# Fitting a minibinder to a PepSY domain-containing protein

A glycine sat in a helix at the heart of this site, with no side chain to shield its backbone from an approaching partner. The target was a PepSY domain-containing protein from Actinomycetota, possibly just one domain of it, and the binder was a helical minibinder of 94 residues. All structures and outcomes here were computed, and none was measured in an experiment.

Target sequence: MDEDHIREHAEKHGKATVAGDLKTAGSDLTPEAVDQAPEVMKAMPRELTGSEVTRVEKDGDAYVAIIEYSGDGAETKVASKWEEREGRHRIVDLRVL

Starting binder: MKEEMLRIVDELVKDYPDDIDVNRFALALAGLAEAGIDTLGEAEPVLKSSKILLRYTEEYVKKKGSSETLEKLIKVLKALIKATKERIEELKAQ

A model of the two together, with the target as the first chain:
Amino acid sequence: MDEDHIREHAEKHGKATVAGDLKTAGSDLTPEAVDQAPEVMKAMPRELTGSEVTRVEKDGDAYVAIIEYSGDGAETKVASKWEEREGRHRIVDLRVL
Amino acid sequence: MKEEMLRIVDELVKDYPDDIDVNRFALALAGLAEAGIDTLGEAEPVLKSSKILLRYTEEYVKKKGSSETLEKLIKVLKALIKATKERIEELKAQ
């Protein structure tokens, strides 16, 4: 798992979220992250128009990708923590910044 | 079971394109469809999350009514919970 692969995957996750492709976006979430999604979604603009991965940084064996979502004239930053699970990168933690 | 779960995700989004609660159910189901239950560390979170999602779905149905797709969701979640409980018991017996 390296930073370039995490940045690319986080970019795809953000785009899927903005597009309403919940199957693709949801497939990135571990069950623990799924449980956090309602609070994160509550803090986000209701109608998303864009996303950008503004930062990726290493956190031990994991990476944290900061995804900035925009919509409704507002922006919200979400910290997504990515770990390798079952041969793929998955989000194990979400937090609104 | 994964293939059925992913078909239900597609149906939820199709049938409820503007319902934030149902979109959250679809997102949660997609995550559960990709989860494994081969170890206790995998299975216990799946059991917890699937029970939570079932509760939210049943509450939604009580307040806003059911549909064929929501009944499919309830049925598949009950099946997932049963299979996951059985797997946990197997893993504990090893």

That glycine was the target's G26. The binder's second helix lay across it, with L27 and A30 packed against it and G31 making a backbone-to-backbone hydrogen bond. The first helix met target K23, and the third met target P31 and D35. Each trial mutated the parent sequence, meaning the best design up to that point, and was judged against it.

## Trial 1: P45M

P45M made the binder less likely to bind, by the model. P45, in the binder's third helix, had rested against target P31. Methionine replaced a compact, rigid ring with a long, flexible chain, and the variant could not be placed on the target with confidence. The proline's shape may have suited this spot better, and it was kept.

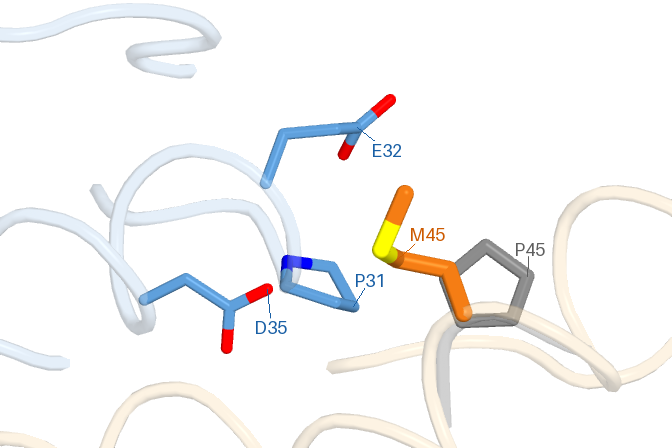
P45M near target P31, E32 and D35, with the old side chain in gray, the new one in orange and the target's residues in blue. These views use one predicted model apiece and draw its polar contacts as dashes; the text counts only contacts that most of the models share.

## Trial 2: A30K

With A30K, the modelled likelihood of binding fell sharply. The binder's A30 had fitted its methyl group against target K23 and G26, and the lysine variant had no reliable docked structure. A helix lying so close to a glycine probably left little room for a long, charged side chain. The mutation was dropped.

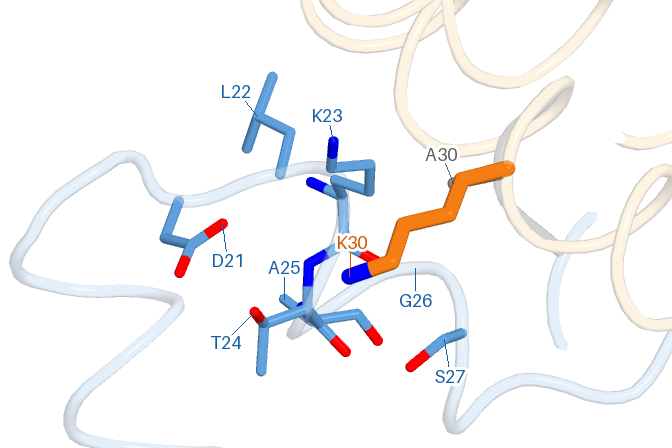
A30K laid onto the earlier design's pose, beside the target stretch from D21 to S27.

## Trial 3: L6Q and V9E

The model rated L6Q with V9E as less likely to bind. Both original residues, in the binder's first helix, had packed against target K23, whose side chain is mostly hydrocarbon below its charged tip. With polar residues in their place, the binding arrangement became uncertain. Loss of that greasy support was a plausible cause, though this trial could not divide the blame. Neither mutation was kept.

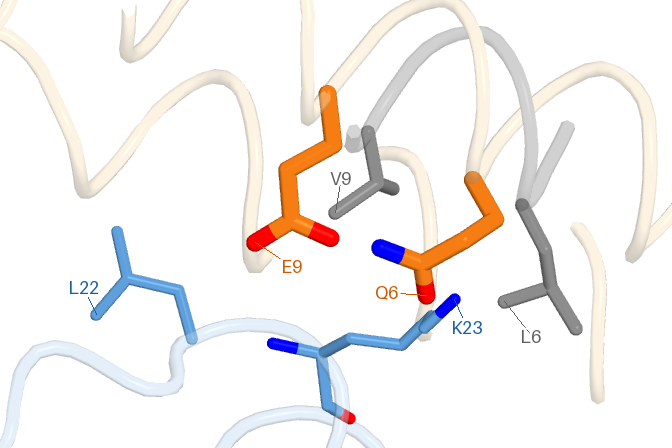
L6Q and V9E laid onto the earlier design's pose, near target L22 and K23.

## Trial 4: D10E and K48E

D10E and K48E together left the predicted chance of binding about the same. In the binder's first helix, E10 preserved the salt bridge that D10 had made with target K23, despite being one carbon longer. In the third helix, K48 had only grazed target D35, and E48 had no consistent partner. Little had changed at the interface, and the starting design remained the parent sequence.

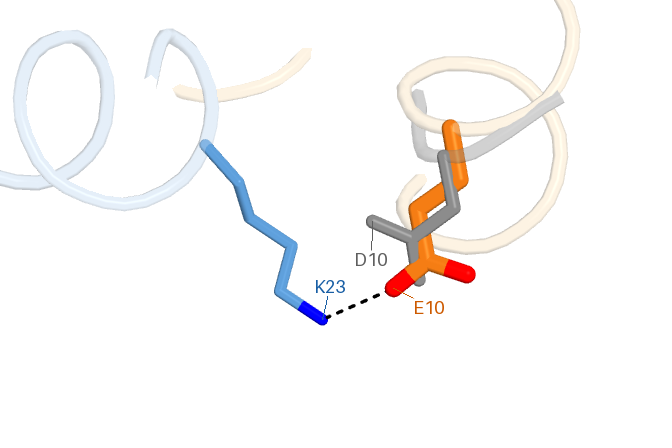
D10E beside target K23.

## Trial 5: D18N

The D18N variant was more likely to bind, according to the model. Position 18 lay in the binder loop between the first two helices, and neither aspartate nor asparagine made a lasting contact with the target, so the contacts did not explain the gain. Removing a negative charge might have helped against an acidic target, or altered the loop, but both ideas were speculative. D18N entered the parent sequence.

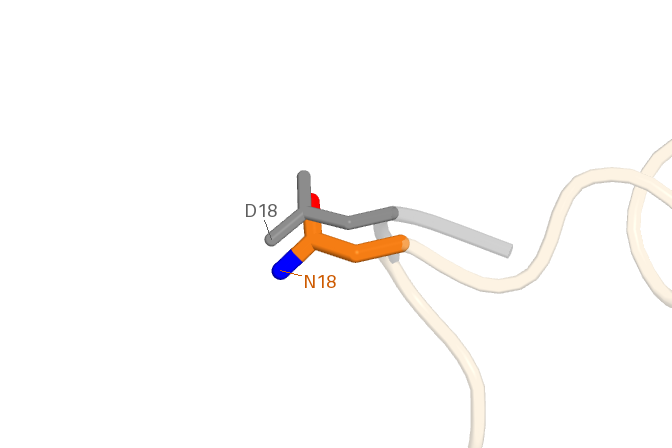
D18N, with no target residue close enough to be drawn.

## Trial 6: P45M with N18 in place

On the new parent sequence, P45M made binding far less likely in the model. Here the binder's P45 had packed against target E32, next door to P31. As before, methionine left the model unsure where the binder belonged. Seeing this in both backgrounds strengthened the inference that proline's shape mattered, and the mutation was discarded.

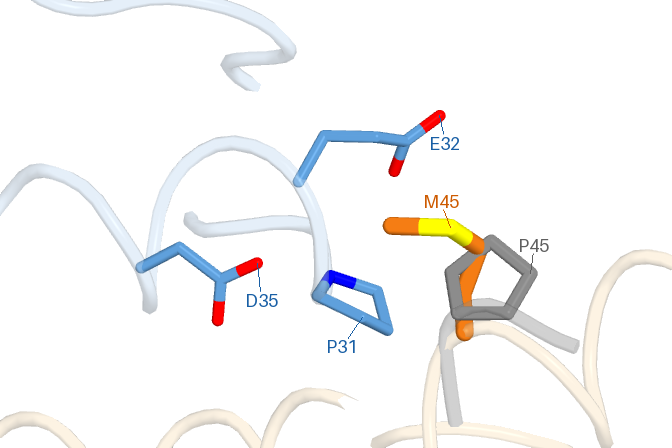
P45M near target P31, E32 and D35.

## Trial 7: V9E

V9E alone gave a design predicted to be much less likely to bind. The binder's V9 had leaned on target K23, and the glutamate variant yielded no trustworthy complex. An acid near a lysine can look attractive, but this position apparently needed nonpolar packing against the lysine's stem. The result suggested that V9E could have accounted for the loss in trial 3, while leaving the effect of L6Q unknown. Valine stayed.

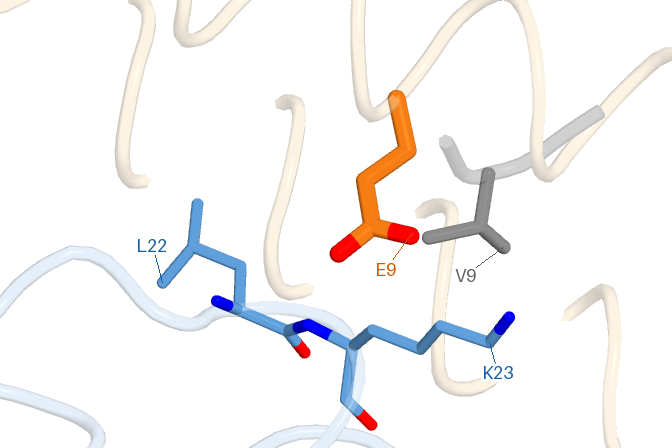
V9E near target L22 and K23.

## Trial 8: I52F

I52F lowered the computed likelihood of binding. I52, in the binder's third helix, had just brushed target D35, and the larger phenylalanine did no more. Elsewhere, binder L32 lost its packing against target P31. The aromatic ring may have nudged the binder's helices without gaining any useful surface, and it was not carried forward.

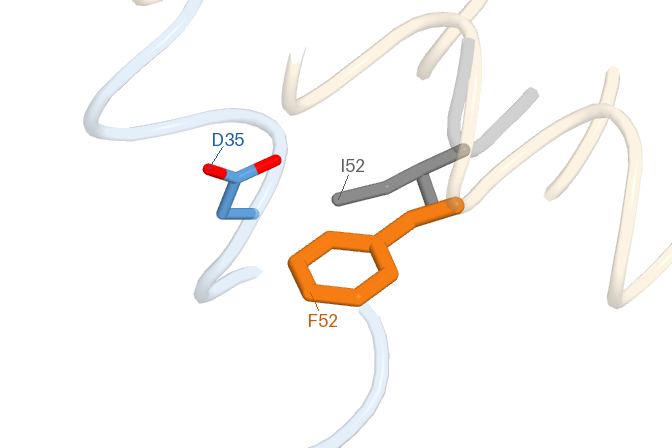
I52F beside target D35.

## Trial 9: D10S and E34M

Combining D10S with E34M left the binder far less likely to bind, by the model. Binder D10 had packed against target K23 and formed a salt bridge with it. Binder E34, at the end of the second helix, had packed on target S27, paired with R88 and shared a backbone hydrogen bond with R90.

The variant had no dependable placement on the target. Neither serine nor methionine can form a salt bridge, so the lost charge pairing was a likely cause, although the individual costs could not be separated. Both acids were retained.

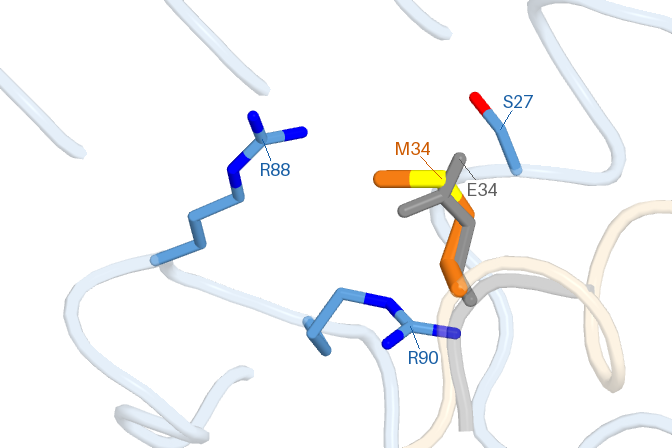
E34M near target S27, R88 and R90.

## Trial 10: E34R

The model judged E34R less likely to bind. The binder's new arginine kept the packing on target S27 and the backbone hydrogen bond to R90, but the salt bridge with target R88 gave way to a close meeting of positive charges. Since the other contacts survived, charge was the most natural explanation, which also fitted the previous trial. E34 remained in the parent sequence.

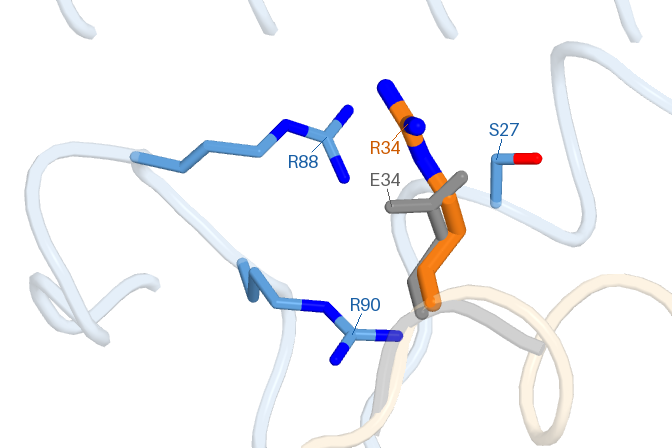
E34R near target S27, R88 and R90.

## Trial 11: I20V and R24Y

I20V with R24Y made the design far more likely to bind, by the model. Both positions were near the start of the binder's second helix. R24 had packed on target M41 and K42, bringing its positive charge close to that lysine. Y24 instead covered target A37, P38 and M41, a nonpolar patch well suited to an aromatic ring.

Binder I20 had made no regular contact, while V20 lightly touched target M41. Binder A26 also gained packing against target L22. Better nonpolar coverage and relief of charge repulsion were plausible reasons for the gain, but neither mutation was tested alone. Both joined N18 in the parent sequence.

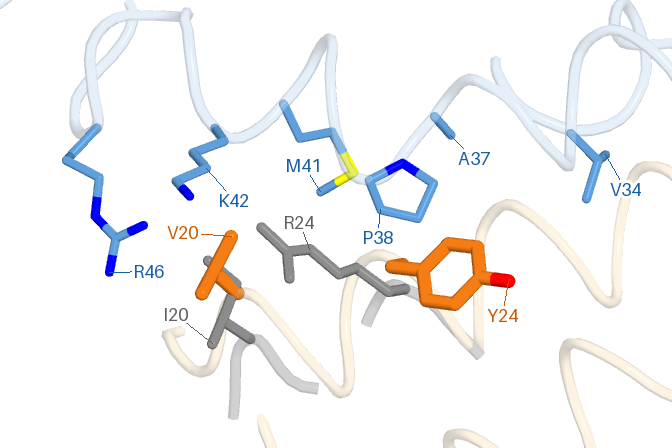
R24Y and I20V near target V34, A37, P38, M41, K42 and R46.

## Trial 12: A28V

Predicted binding became much less likely with A28V. In the binder's second helix, A28 had scarcely reached target V34, whereas valine packed against it, and binder K48 gained a salt bridge with target D35. However, binder A26 and L27 lost their packing on target L22, and binder P45 lost target P31. The branched side chain probably acted as a wedge, making a local contact while unseating others. The mutation was rejected.

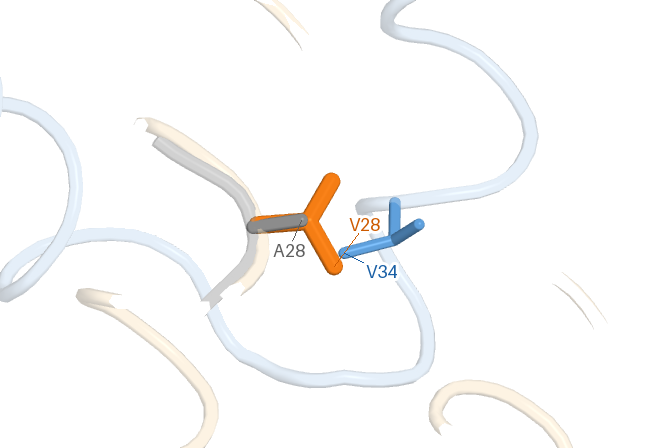
A28V beside target V34.

## Trial 13: V13L and V20E

V13L and V20E made no appreciable difference to the modelled likelihood of binding. L13, in the binder's first helix, packed on target L22 as valine had. Binder E20 skimmed target M41 and R46 without forming a salt bridge. Binder Y24 lost its contact with target A37, and binder A26 lost target L22, at no evident net cost. These positions seemed to allow some variation, but the parent sequence was unchanged.

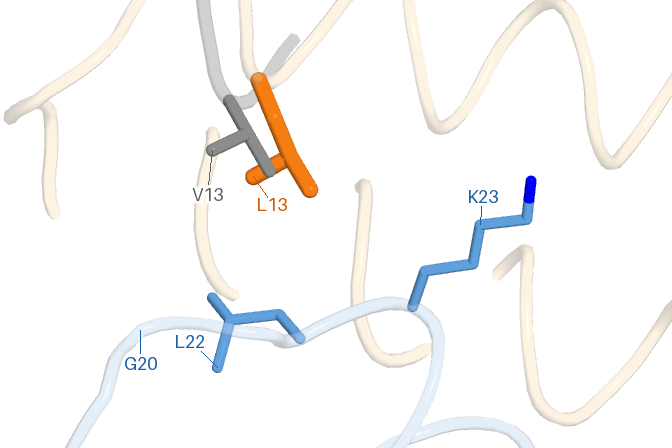
V13L near target G20, L22 and K23.

## Trial 14: A28V and K48R

A28V paired with K48R was far less likely to bind in the model's estimate. Binder V28 again packed on target V34, and R48 turned a glancing contact with target D35 into a salt bridge. Meanwhile, binder V13 and A26 lost their packing on target L22, and the backbone hydrogen bond between binder G31 and target G26 disappeared. The resemblance to trial 12 suggested that valine was again displacing the helix. Neither mutation was adopted.

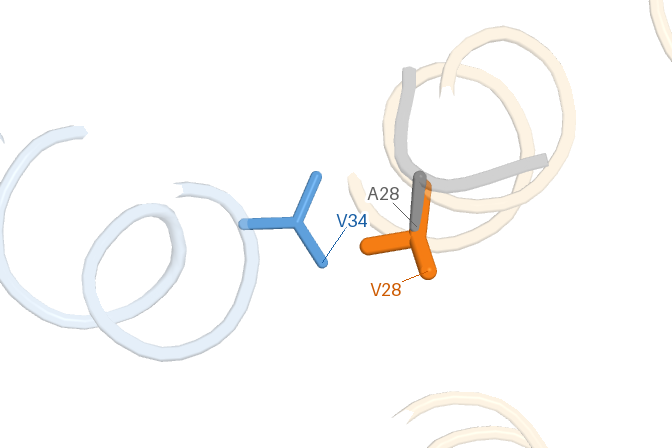
A28V beside target V34.

## Trial 15: K48R

With K48R alone, the design was about as likely to bind as the parent sequence, by the model. The binder's arginine formed a salt bridge with target D35, which lysine had hardly reached. A charge pair at the interface edge may add little because water competes for both partners. This result also pointed to A28V as the source of the loss in trial 14. K48 stayed.

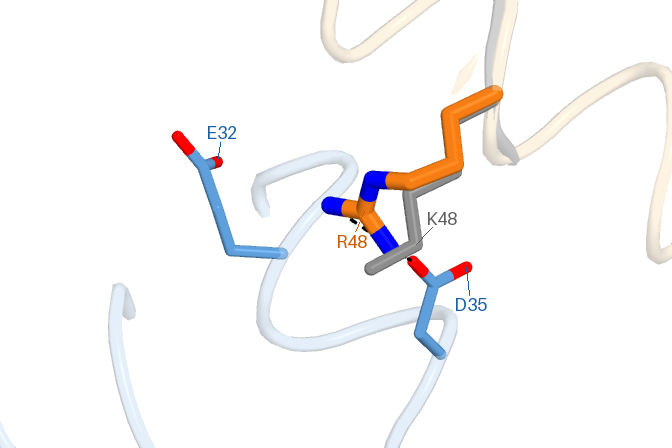
K48R near target E32 and D35.

## Trial 16: P45I

P45I reduced the predicted chance of binding. Isoleucine packed on target P31 and E32 just as the binder's proline had, so the contacts did not account for the decline. Together with the methionine trials, it suggested that proline's compact ring, or its effect on the third helix's backbone, mattered beyond simply being nonpolar. Proline was kept.

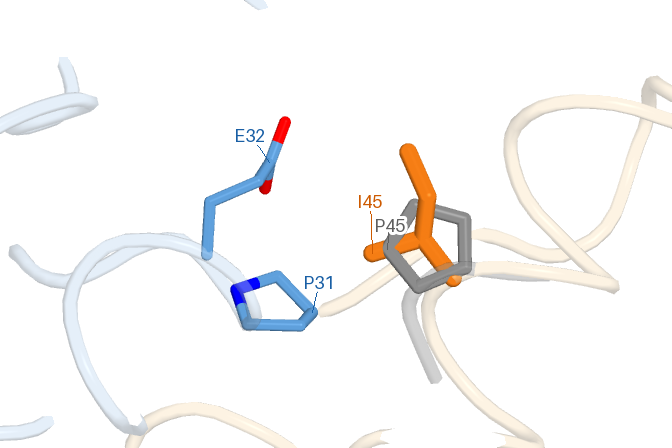
P45I beside target P31 and E32.

## Trial 17: A30D

By the model, A30D left the binder far less likely to bind. The binder's alanine had nestled against target K23 and G26, and the aspartate variant could not be docked convincingly. Both charges had now fared badly here, even the one complementary to K23. The space was probably too tight and too sheltered from water for either, and A30 was retained.

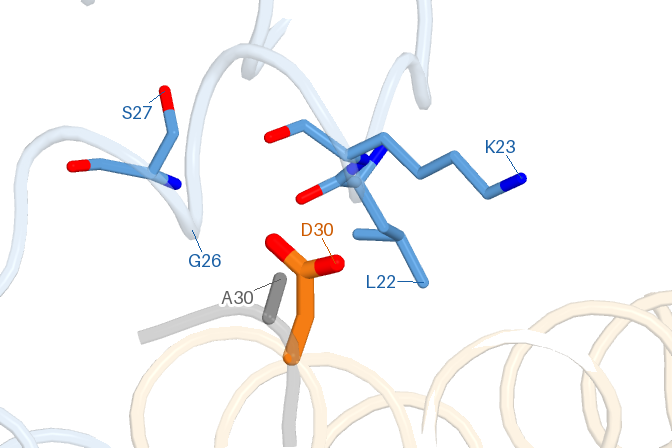
A30D near target L22, K23, G26 and S27.

## The best design

The best design came from trial 11 and carried D18N, I20V and R24Y. The model placed it confidently on the target and rated it far more likely to bind than the starting design.

Final binder: MKEEMLRIVDELVKDYPNDVDVNYFALALAGLAEAGIDTLGEAEPVLKSSKILLRYTEEYVKKKGSSETLEKLIKVLKALIKATKERIEELKAQ

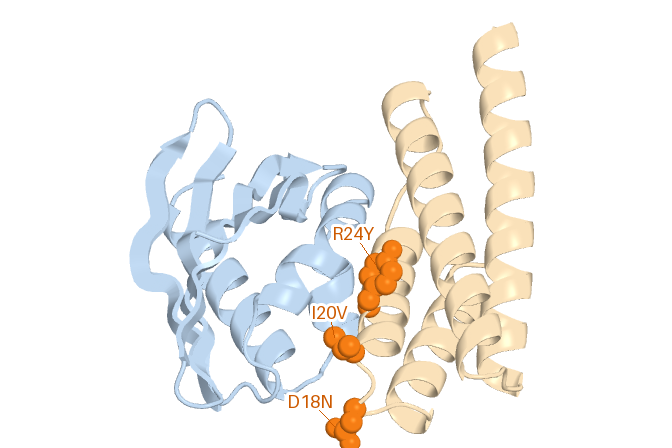
The whole final complex, with the target in pale blue, the binder in pale orange and the side chains that differ from the start as orange spheres.

## What this target wanted from a binder

The predictions favored a second helix seated closely over target G26, with binder L27 packing alongside and G31 making the backbone hydrogen bond. They favored alanine at binder positions 28 and 30, where added bulk or, at 30, either charge was costly. Around target K23, they favored nonpolar packing from binder V9 and an acid at position 10, where aspartate and glutamate both formed the salt bridge. Binder E34 supplied the preferred negative charge opposite target R88.

On the target's A37, P38 and M41 patch, the favored design used Y24, introduced together with V20. It also kept P45 against target P31 and E32, and N18 for reasons the contacts left open. The predictions argued against an acid at binder position 9, a positive charge at 34, methionine or isoleucine at 45 and phenylalanine at 52. Above all, they favored preserving the close central fit over adding a contact that disturbed it.